The target was the PpiC domain of SurA, a periplasmic chaperone of Escherichia coli.

Target sequence: VTEVHARHILLKPSPIMTDEQARVKLEQIAADIKSGKTTFAAAAKEFSQDPGSANQGGDLGWATPDIFDPAFRDALTRLNKGQMSAPVHSSFGWHLIELLD

Its site comprised a largely hydrophobic pocket, lined by H8, L10, L60, F68, F72, F92 and H95 with I67 alongside, and a neighbouring loop running from Q49 to Q56. The binder was a 125-residue nanobody, numbered here sequentially rather than by an antibody scheme.

Starting nanobody: QVQLQESGGGLVQAGGSLRLSCAASGRTISTYAVGWYRQAPGKEREFVATIYRNGNTYYADSVKGRFTISRDNAKNTVYLQMNSLKPEDTAVYYCAASKKKIFGSGEDEDDWDYWGQGTQVTVSS

Computed backbone of the complex, before any changes:
Amino acid sequence: VTEVHARHILLKPSPIMTDEQARVKLEQIAADIKSGKTTFAAAAKEFSQDPGSANQGGDLGWATPDIFDPAFRDALTRLNKGQMSAPVHSSFGWHLIELLD
Amino acid sequence: QVQLQESGGGLVQAGGSLRLSCAASGRTISTYAVGWYRQAPGKEREFVATIYRNGNTYYADSVKGRFTISRDNAKNTVYLQMNSLKPEDTAVYYCAASKKKIFGSGEDEDDWDYWGQGTQVTVSS
Repeated sequence: VTEVHARHILLKPSPIMTDEQARVKLEQIAADIKSGKTTFAAAAKEFSQDPGSANQGGDLGWATPDIFDPAFRDALTRLNKGQMSAPVHSSFGWHLIELLD
Repeated sequence: QVQLQESGGGLVQAGGSLRLSCAASGRTISTYAVGWYRQAPGKEREFVATIYRNGNTYYADSVKGRFTISRDNAKNTVYLQMNSLKPEDTAVYYCAASKKKIFGSGEDEDDWDYWGQGTQVTVSS
């Protein structure tokens, strides 16, 4: 059993944000992180709609991947340490995921 | 299936403290997200706090800084420490659990699969 340390940014489709708009917004956020315009932690605090982690920079703590939604788990297990995913769609909405350890 | 039993409610003076317990049986509580809700007479049930499976916590603005949710895996129990109590905290307090609640807040009551029966907290002025 291997625990991983991960963080994420969640955007949920809503009456004011379509599913496609959520995905595209995360692509823009990822580009801003990669270019250095912002950090993952700052973007999570600003944009993430996961109140359980947003104020902590998206930090999910240590957990085995099994506890996550299948799409999230599958994407997470493909990441290398320090790598950020493309936008990932789960039953909760759209995620950017970063493997911290 | 997990069964939840709240305890620790009672009558307390304003400014006082209580610690509520949500004891789980049938399953290990650490595999669930656990939340607390409260309902005052004539009002809608209101979200109070969540502790997630990974240990992260989230609080409603009305209780932030005064209430603390925690988990004791050895006792299979989640606690709500309530400090600086006010008369407006008077309510029946419920705990709830879900395996599926990895993300998001506990604010949507439909997110929770199992509920306790409630414990009364009364804060006198």

In the starting model, the nanobody's CDR3 placed F103 in the pocket, while CDR2 lay against the target's P51, G52 and I67. Each round made substitutions in the template, meaning the best design so far. All structures and outcomes were computed, so the rankings reflect predicted interfaces rather than measured affinities.

Round 1 tried N56→F + F103→D. In CDR2, N56 had grazed the target's G52, S53, Q56 and D59, while F103 had rested against H8, L60, F68, F72, F92 and H95. With this pair, predicted binding got worse. No reliable pose emerged. Burying a carboxylate among hydrophobic residues was probably costly, though the two substitutions were not separated.

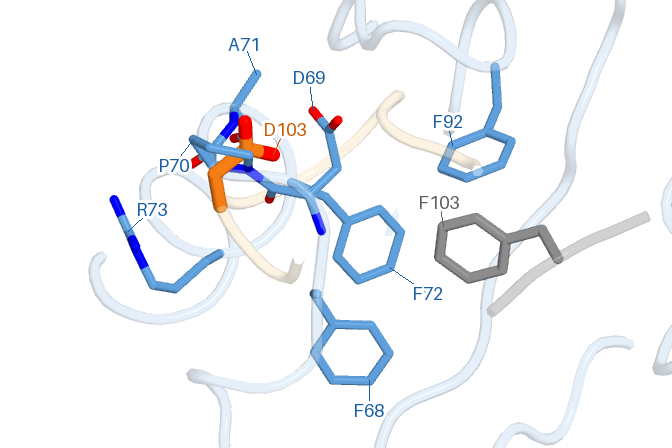
F103→D laid onto the template's pose near target F68, F72 and F92, with the old side chain gray, the new one orange and target residues blue. Here and below, any dashes link polar atoms that lie close in one sampled model; only those that persist from model to model count as bonds in the text.

Round 2 changed the same pocket residue alone, as F103→P. Owing to this substitution, the modelled complex weakened. The nanobody could not be placed with confidence. Proline's short ring probably left much of the pocket empty and may also have constrained the CDR3 backbone.

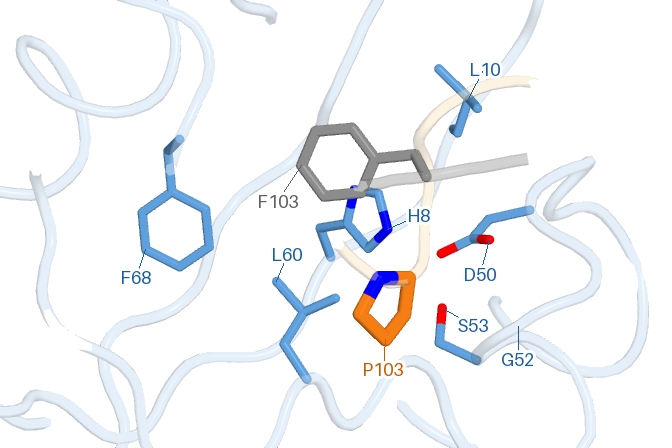
F103→P with target H8, L10, L60 and F68.

Round 3 combined F103→M + S105→T, changing the pocket residue and a CDR3 serine that had only brushed the target's P51. Given these substitutions, predicted binding rose sharply, and the variant became the template. M103 met the same pocket residues as phenylalanine, and T105 settled against P51. Elsewhere, the nanobody's N56 gained a hydrogen bond to the P51 backbone, and its K101 gained both packing against target L60 and a hydrogen bond to that residue's backbone. A flexible methionine and threonine's extra methyl group may have let the loops seat better, but this round could not divide the credit.

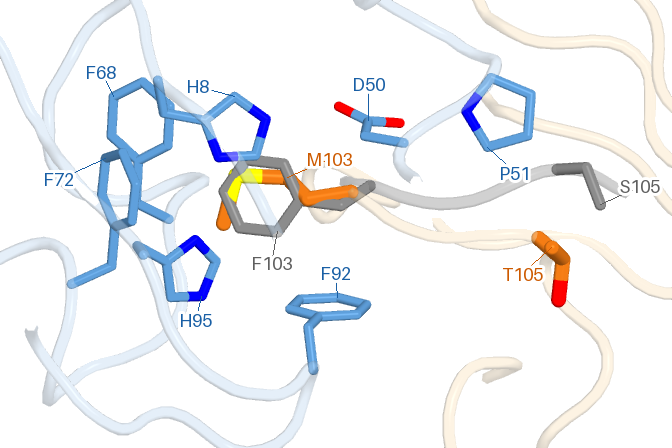
F103→M + S105→T with target H8, P51, F68, F72, F92 and H95.

Round 4 tested I102→E in CDR3, where isoleucine had made only light contact with target D50 and F92. After this substitution, the nanobody was predicted to hold on far more loosely than the template. Its placement was uncertain. A negative charge near D50 and an aromatic ring would plausibly be unwelcome.

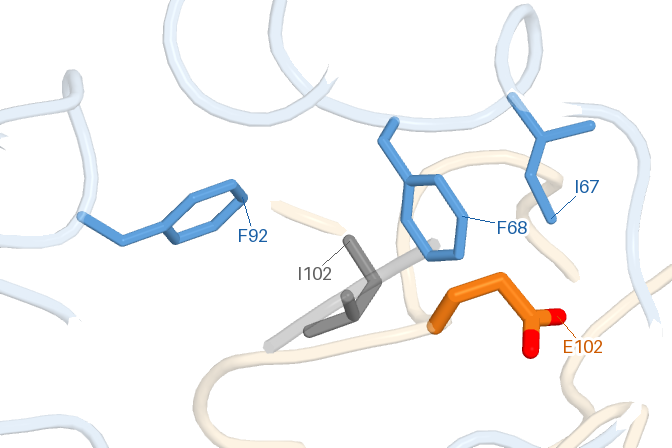
I102→E with target I67, F68 and F92.

Round 5 paired T105→V + D111→R in CDR3. T105 had leaned on the target's P51, and D111 had skimmed its F92. The computed effect on target engagement was a large reduction. There was no dependable pose to inspect. Valine has threonine's shape without its hydroxyl, and arginine reversed a charge, so either could have disturbed the loop.

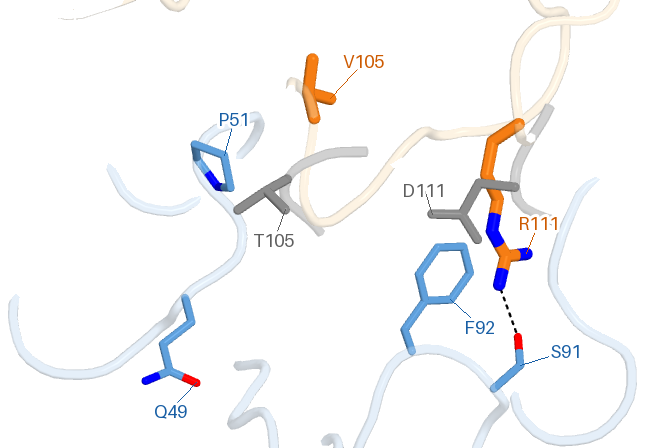
T105→V + D111→R with target Q49, P51, S91 and F92.

Round 6 introduced K101→A + D111→Y. In CDR3, K101 had lain against target L60, I67 and F68, hydrogen-bonding to the L60 backbone and, through its own backbone, to that of I67. D111 had scarcely reached F92. For this pair, predicted binding got much worse. No trustworthy pose was found. Losing lysine's long side chain was a likely cause, although the tyrosine could have contributed.

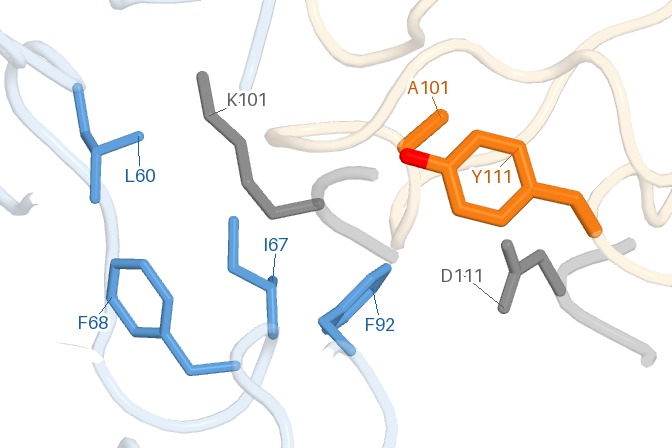
K101→A + D111→Y with target L60, I67, F68 and F92.

Round 7 made M103→F, returning the starting residue to the pocket while keeping T105. As a result, the modelled complex weakened greatly. Phenylalanine touched the same pocket residues, but the nanobody's K101 lost its packing and hydrogen bond with target L60. This isolated methionine as important to the template, perhaps because a rigid ring could not occupy the pocket while leaving K101 in position.

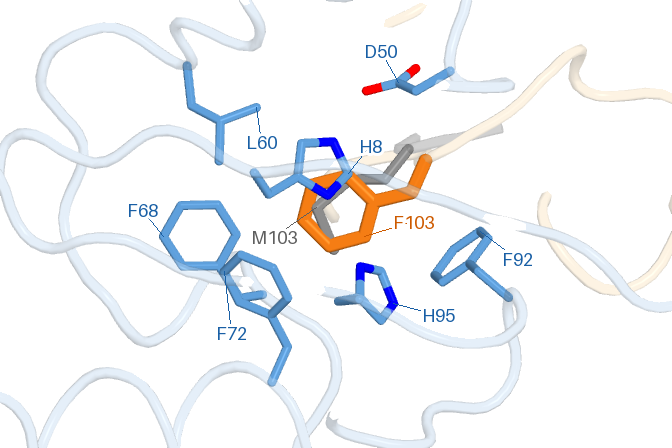
M103→F with target H8, L60, F68, F72, F92 and H95.

Round 8 turned to CDR2 with N54→T, where asparagine had hydrogen-bonded to the backbone of target G52. Given this substitution, predicted binding dropped steeply. Threonine kept that bond and added contact with target Q56, so the contacts did not explain the loss. Asparagine adopts turn conformations that β-branched residues resist, which may have mattered here.

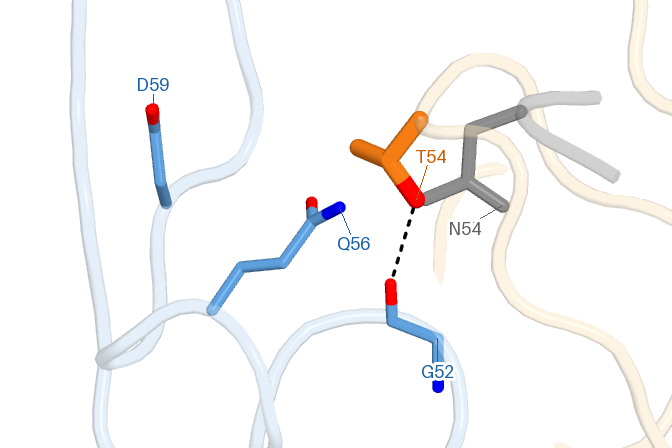
N54→T with target G52, Q56 and D59.

Round 9 tried M103→L, exchanging the pocket methionine for a hydrophobic residue of similar size. Afterwards, the nanobody's expected hold was far looser than the template's. Leucine reached the same pocket residues, and the nanobody's D111 gained packing against target F92, so no missing contact accounted for the result. The pocket may have suited a slender, unbranched chain better than a forked one.

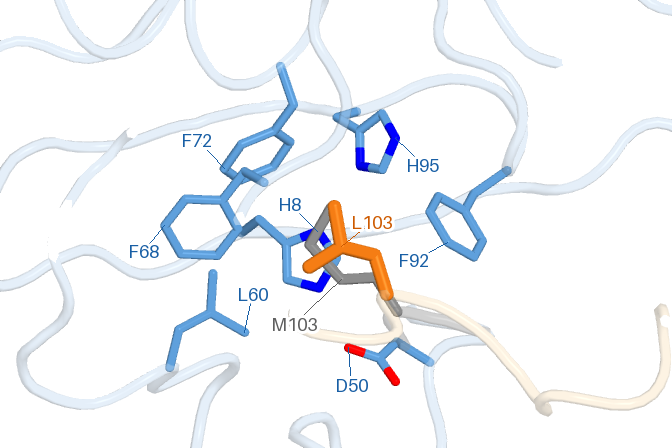
M103→L with target H8, L60, F68, F72, F92 and H95.

Round 10 tested R53→S in CDR2, where arginine had only grazed target I67 in the template. The predicted effect on target engagement was an improvement, and S53 joined M103 and T105 in the new template. Serine made no stable contact with the target, so no new interaction explained the gain. Removing a long, charged side chain with little to do beside a hydrophobic residue may have eased the fit.

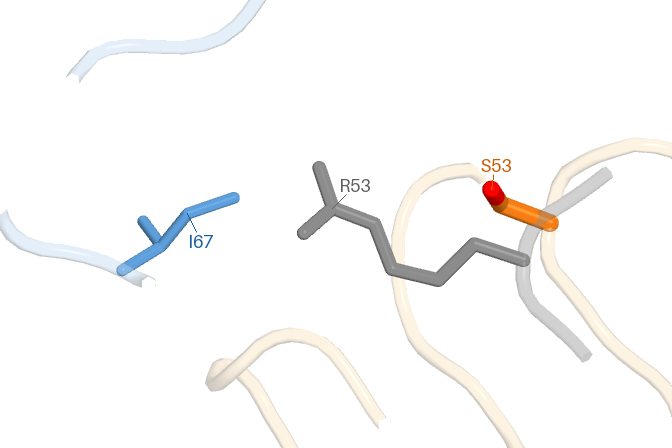
R53→S with target I67.

Round 11 combined K100→G + G104→R in CDR3. K100 had brushed the target's I67, and the G104 backbone had hydrogen-bonded to its D50. Here, computed binding got much worse. The pose was unresolved. Arginine may have crowded the close approach to D50, while glycine at 100 may have loosened the loop, and their effects could not be told apart.

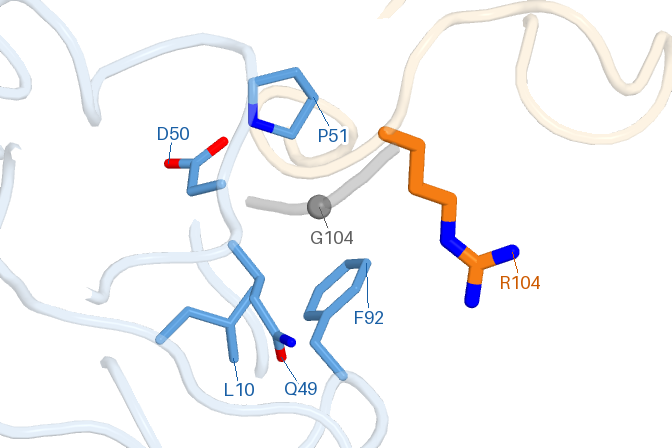
G104→R with target L10, Q49, D50, P51 and F92.

Round 12 made K101→A alone, shortening the side chain that had spanned target L60, I67 and F68. Owing to this substitution, the predicted complex weakened greatly. Alanine retained only packing against I67, and the nanobody shifted. Its Y52 left target P51, while N54 and N56 traded hydrogen bonds to the G52 and P51 backbones for ones to the L60 and D59 backbones, respectively. Its K100 came against target F92. These replacements did not compensate, suggesting that K101 helped fix the orientation of the whole nanobody.

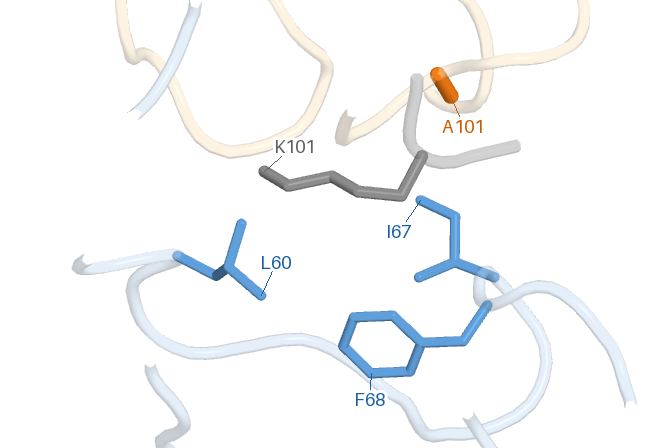
K101→A with target L60, I67 and F68.

Round 13 paired N56→L + M103→W. N56 had rested on target G52 and hydrogen-bonded to Q56 and the backbones of P51 and G52, while M103 had occupied the pocket. Given both substitutions, predicted binding fell a long way. No credible pose was obtained. Leucine's side chain cannot form those bonds, and tryptophan was probably too bulky for the pocket, so either could have been responsible.

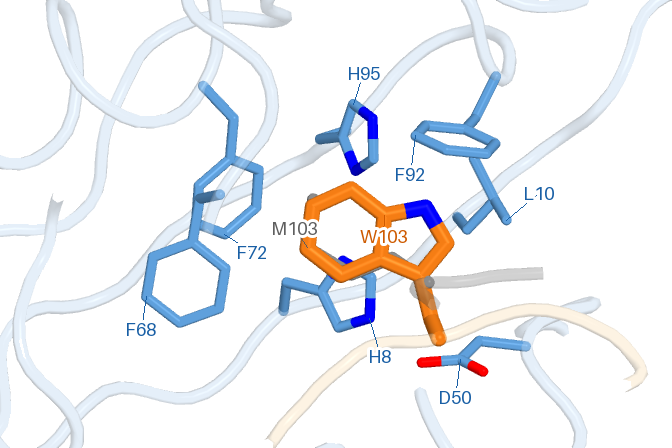
M103→W with target H8, L10, F68, F72, F92 and H95.

Round 14 tried D111→V, where aspartate had lightly touched target F92. After this substitution, the nanobody was predicted to hold on about as tightly as the template, which was retained. Valine did pack against F92. The added hydrophobic contact was presumably too peripheral to bring a net benefit.

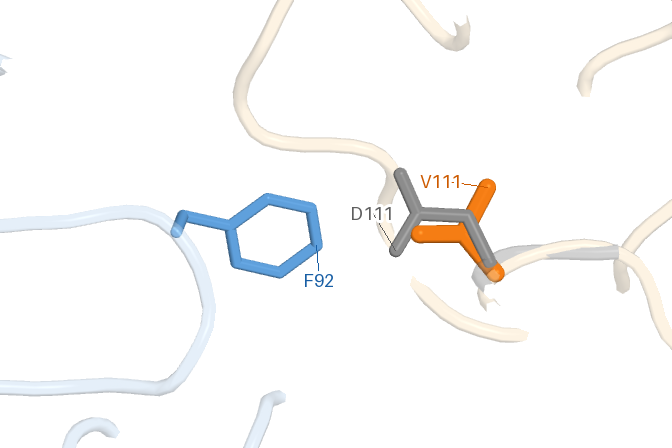
D111→V with target F92.

Round 15 introduced Y52→W + M103→F. In CDR2, Y52 had lain on target P51 and G52, and M103 had sat in the pocket. The modelled effect on target engagement was a large reduction. Tryptophan kept tyrosine's contacts, and phenylalanine added target D50 to the pocket contacts, but the nanobody's K101 again lost its packing and hydrogen bond with L60. The resemblance to round 7 pointed to phenylalanine and left tryptophan's own effect unknown.

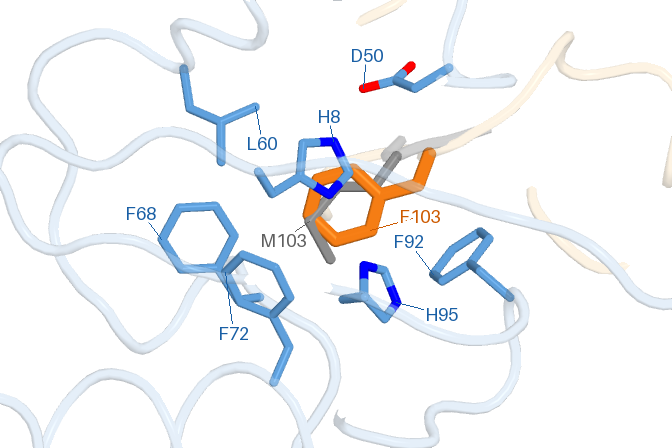
M103→F with target H8, D50, L60, F68, F72, F92 and H95.

Round 16 tested Y58→R in CDR2, where tyrosine had rested against target P51. With arginine there, predicted binding got much worse. The nanobody had no reliable placement. Aromatic rings stack well on proline, and a flexible, charged chain probably could not supply the same surface.

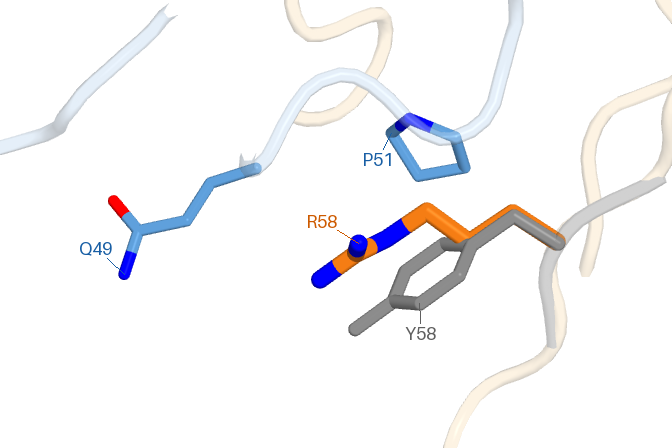
Y58→R laid onto the template's pose, with target Q49 and P51.

Round 17 made T105→P, at the CDR3 residue that had also contacted target P51. Because of this substitution, the computed complex weakened severely. No well-defined pose remained. Proline removes both the hydroxyl and the backbone NH while restricting the chain, which may have distorted the loop beside the nanobody's G104.

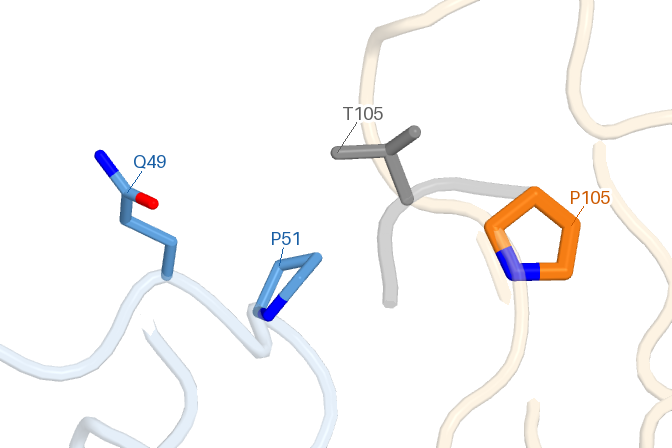
T105→P with target Q49 and P51.

Round 18 tried I102→Y, at the isoleucine that had skimmed target D50 and F92. Given this substitution, predicted binding dropped sharply. The pose was too uncertain to interpret. Since both glutamate and tyrosine fared badly here, a compact hydrophobic residue may have been needed to shape CDR3, despite its slight contact with the target.

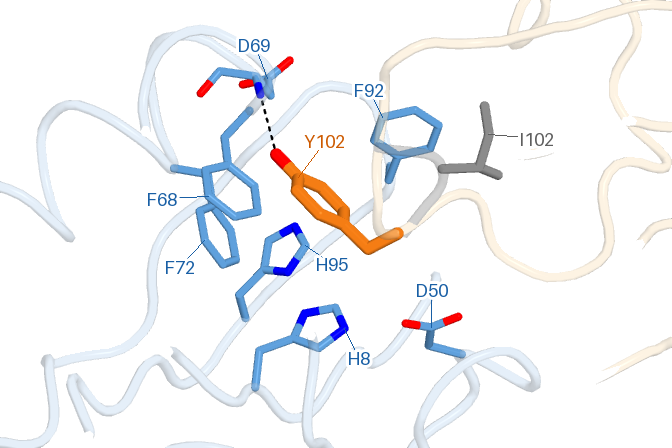
I102→Y with target D50, F68, D69, F72 and F92.

The best design of the series was the round 10 template, carrying R53→S + F103→M + S105→T. Its predicted binding ranked far above that of the start, and its interface was modelled with confidence.

Final nanobody: QVQLQESGGGLVQAGGSLRLSCAASGRTISTYAVGWYRQAPGKEREFVATIYSNGNTYYADSVKGRFTISRDNAKNTVYLQMNSLKPEDTAVYYCAASKKKIMGTGEDEDDWDYWGQGTQVTVSS

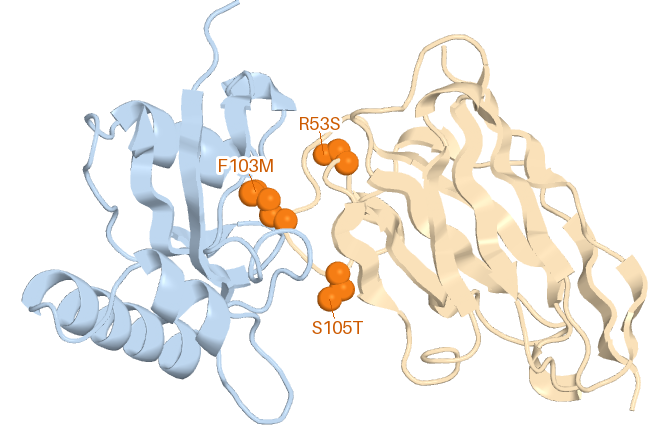
The whole final complex, with the target pale blue, the nanobody pale orange and the side chains of S53, M103 and T105 as orange spheres.

The predictions favored a binder that engaged both the target's pocket and the loop beside it. In CDR3, that meant a flexible, unbranched hydrophobic side chain at 103, where methionine far outranked phenylalanine and leucine although all reached the same residues. It also meant a long lysine at 101, lying across target L60, I67 and F68 and bonding to the target's backbone. The preferred loop had isoleucine at 102, glycine at 104 for a backbone hydrogen bond to target D50, and threonine at 105 against P51, although glycine's role and threonine's advantage over serine were not isolated.

In CDR2, the predictions favored aromatic residues at 52 and 58 against target P51, asparagines at 54 and 56 to hydrogen-bond with that loop's backbone, and a small serine over arginine at 53. The evidence for 52 and 56 rested on contacts and paired substitutions. The models argued against proline at 103 or 105, charge or aromatic bulk at 102 and probably at 103, shortening K101, threonine at 54 and arginine at 58. Extra hydrophobic contact with target F92 from valine at 111 brought no predicted gain.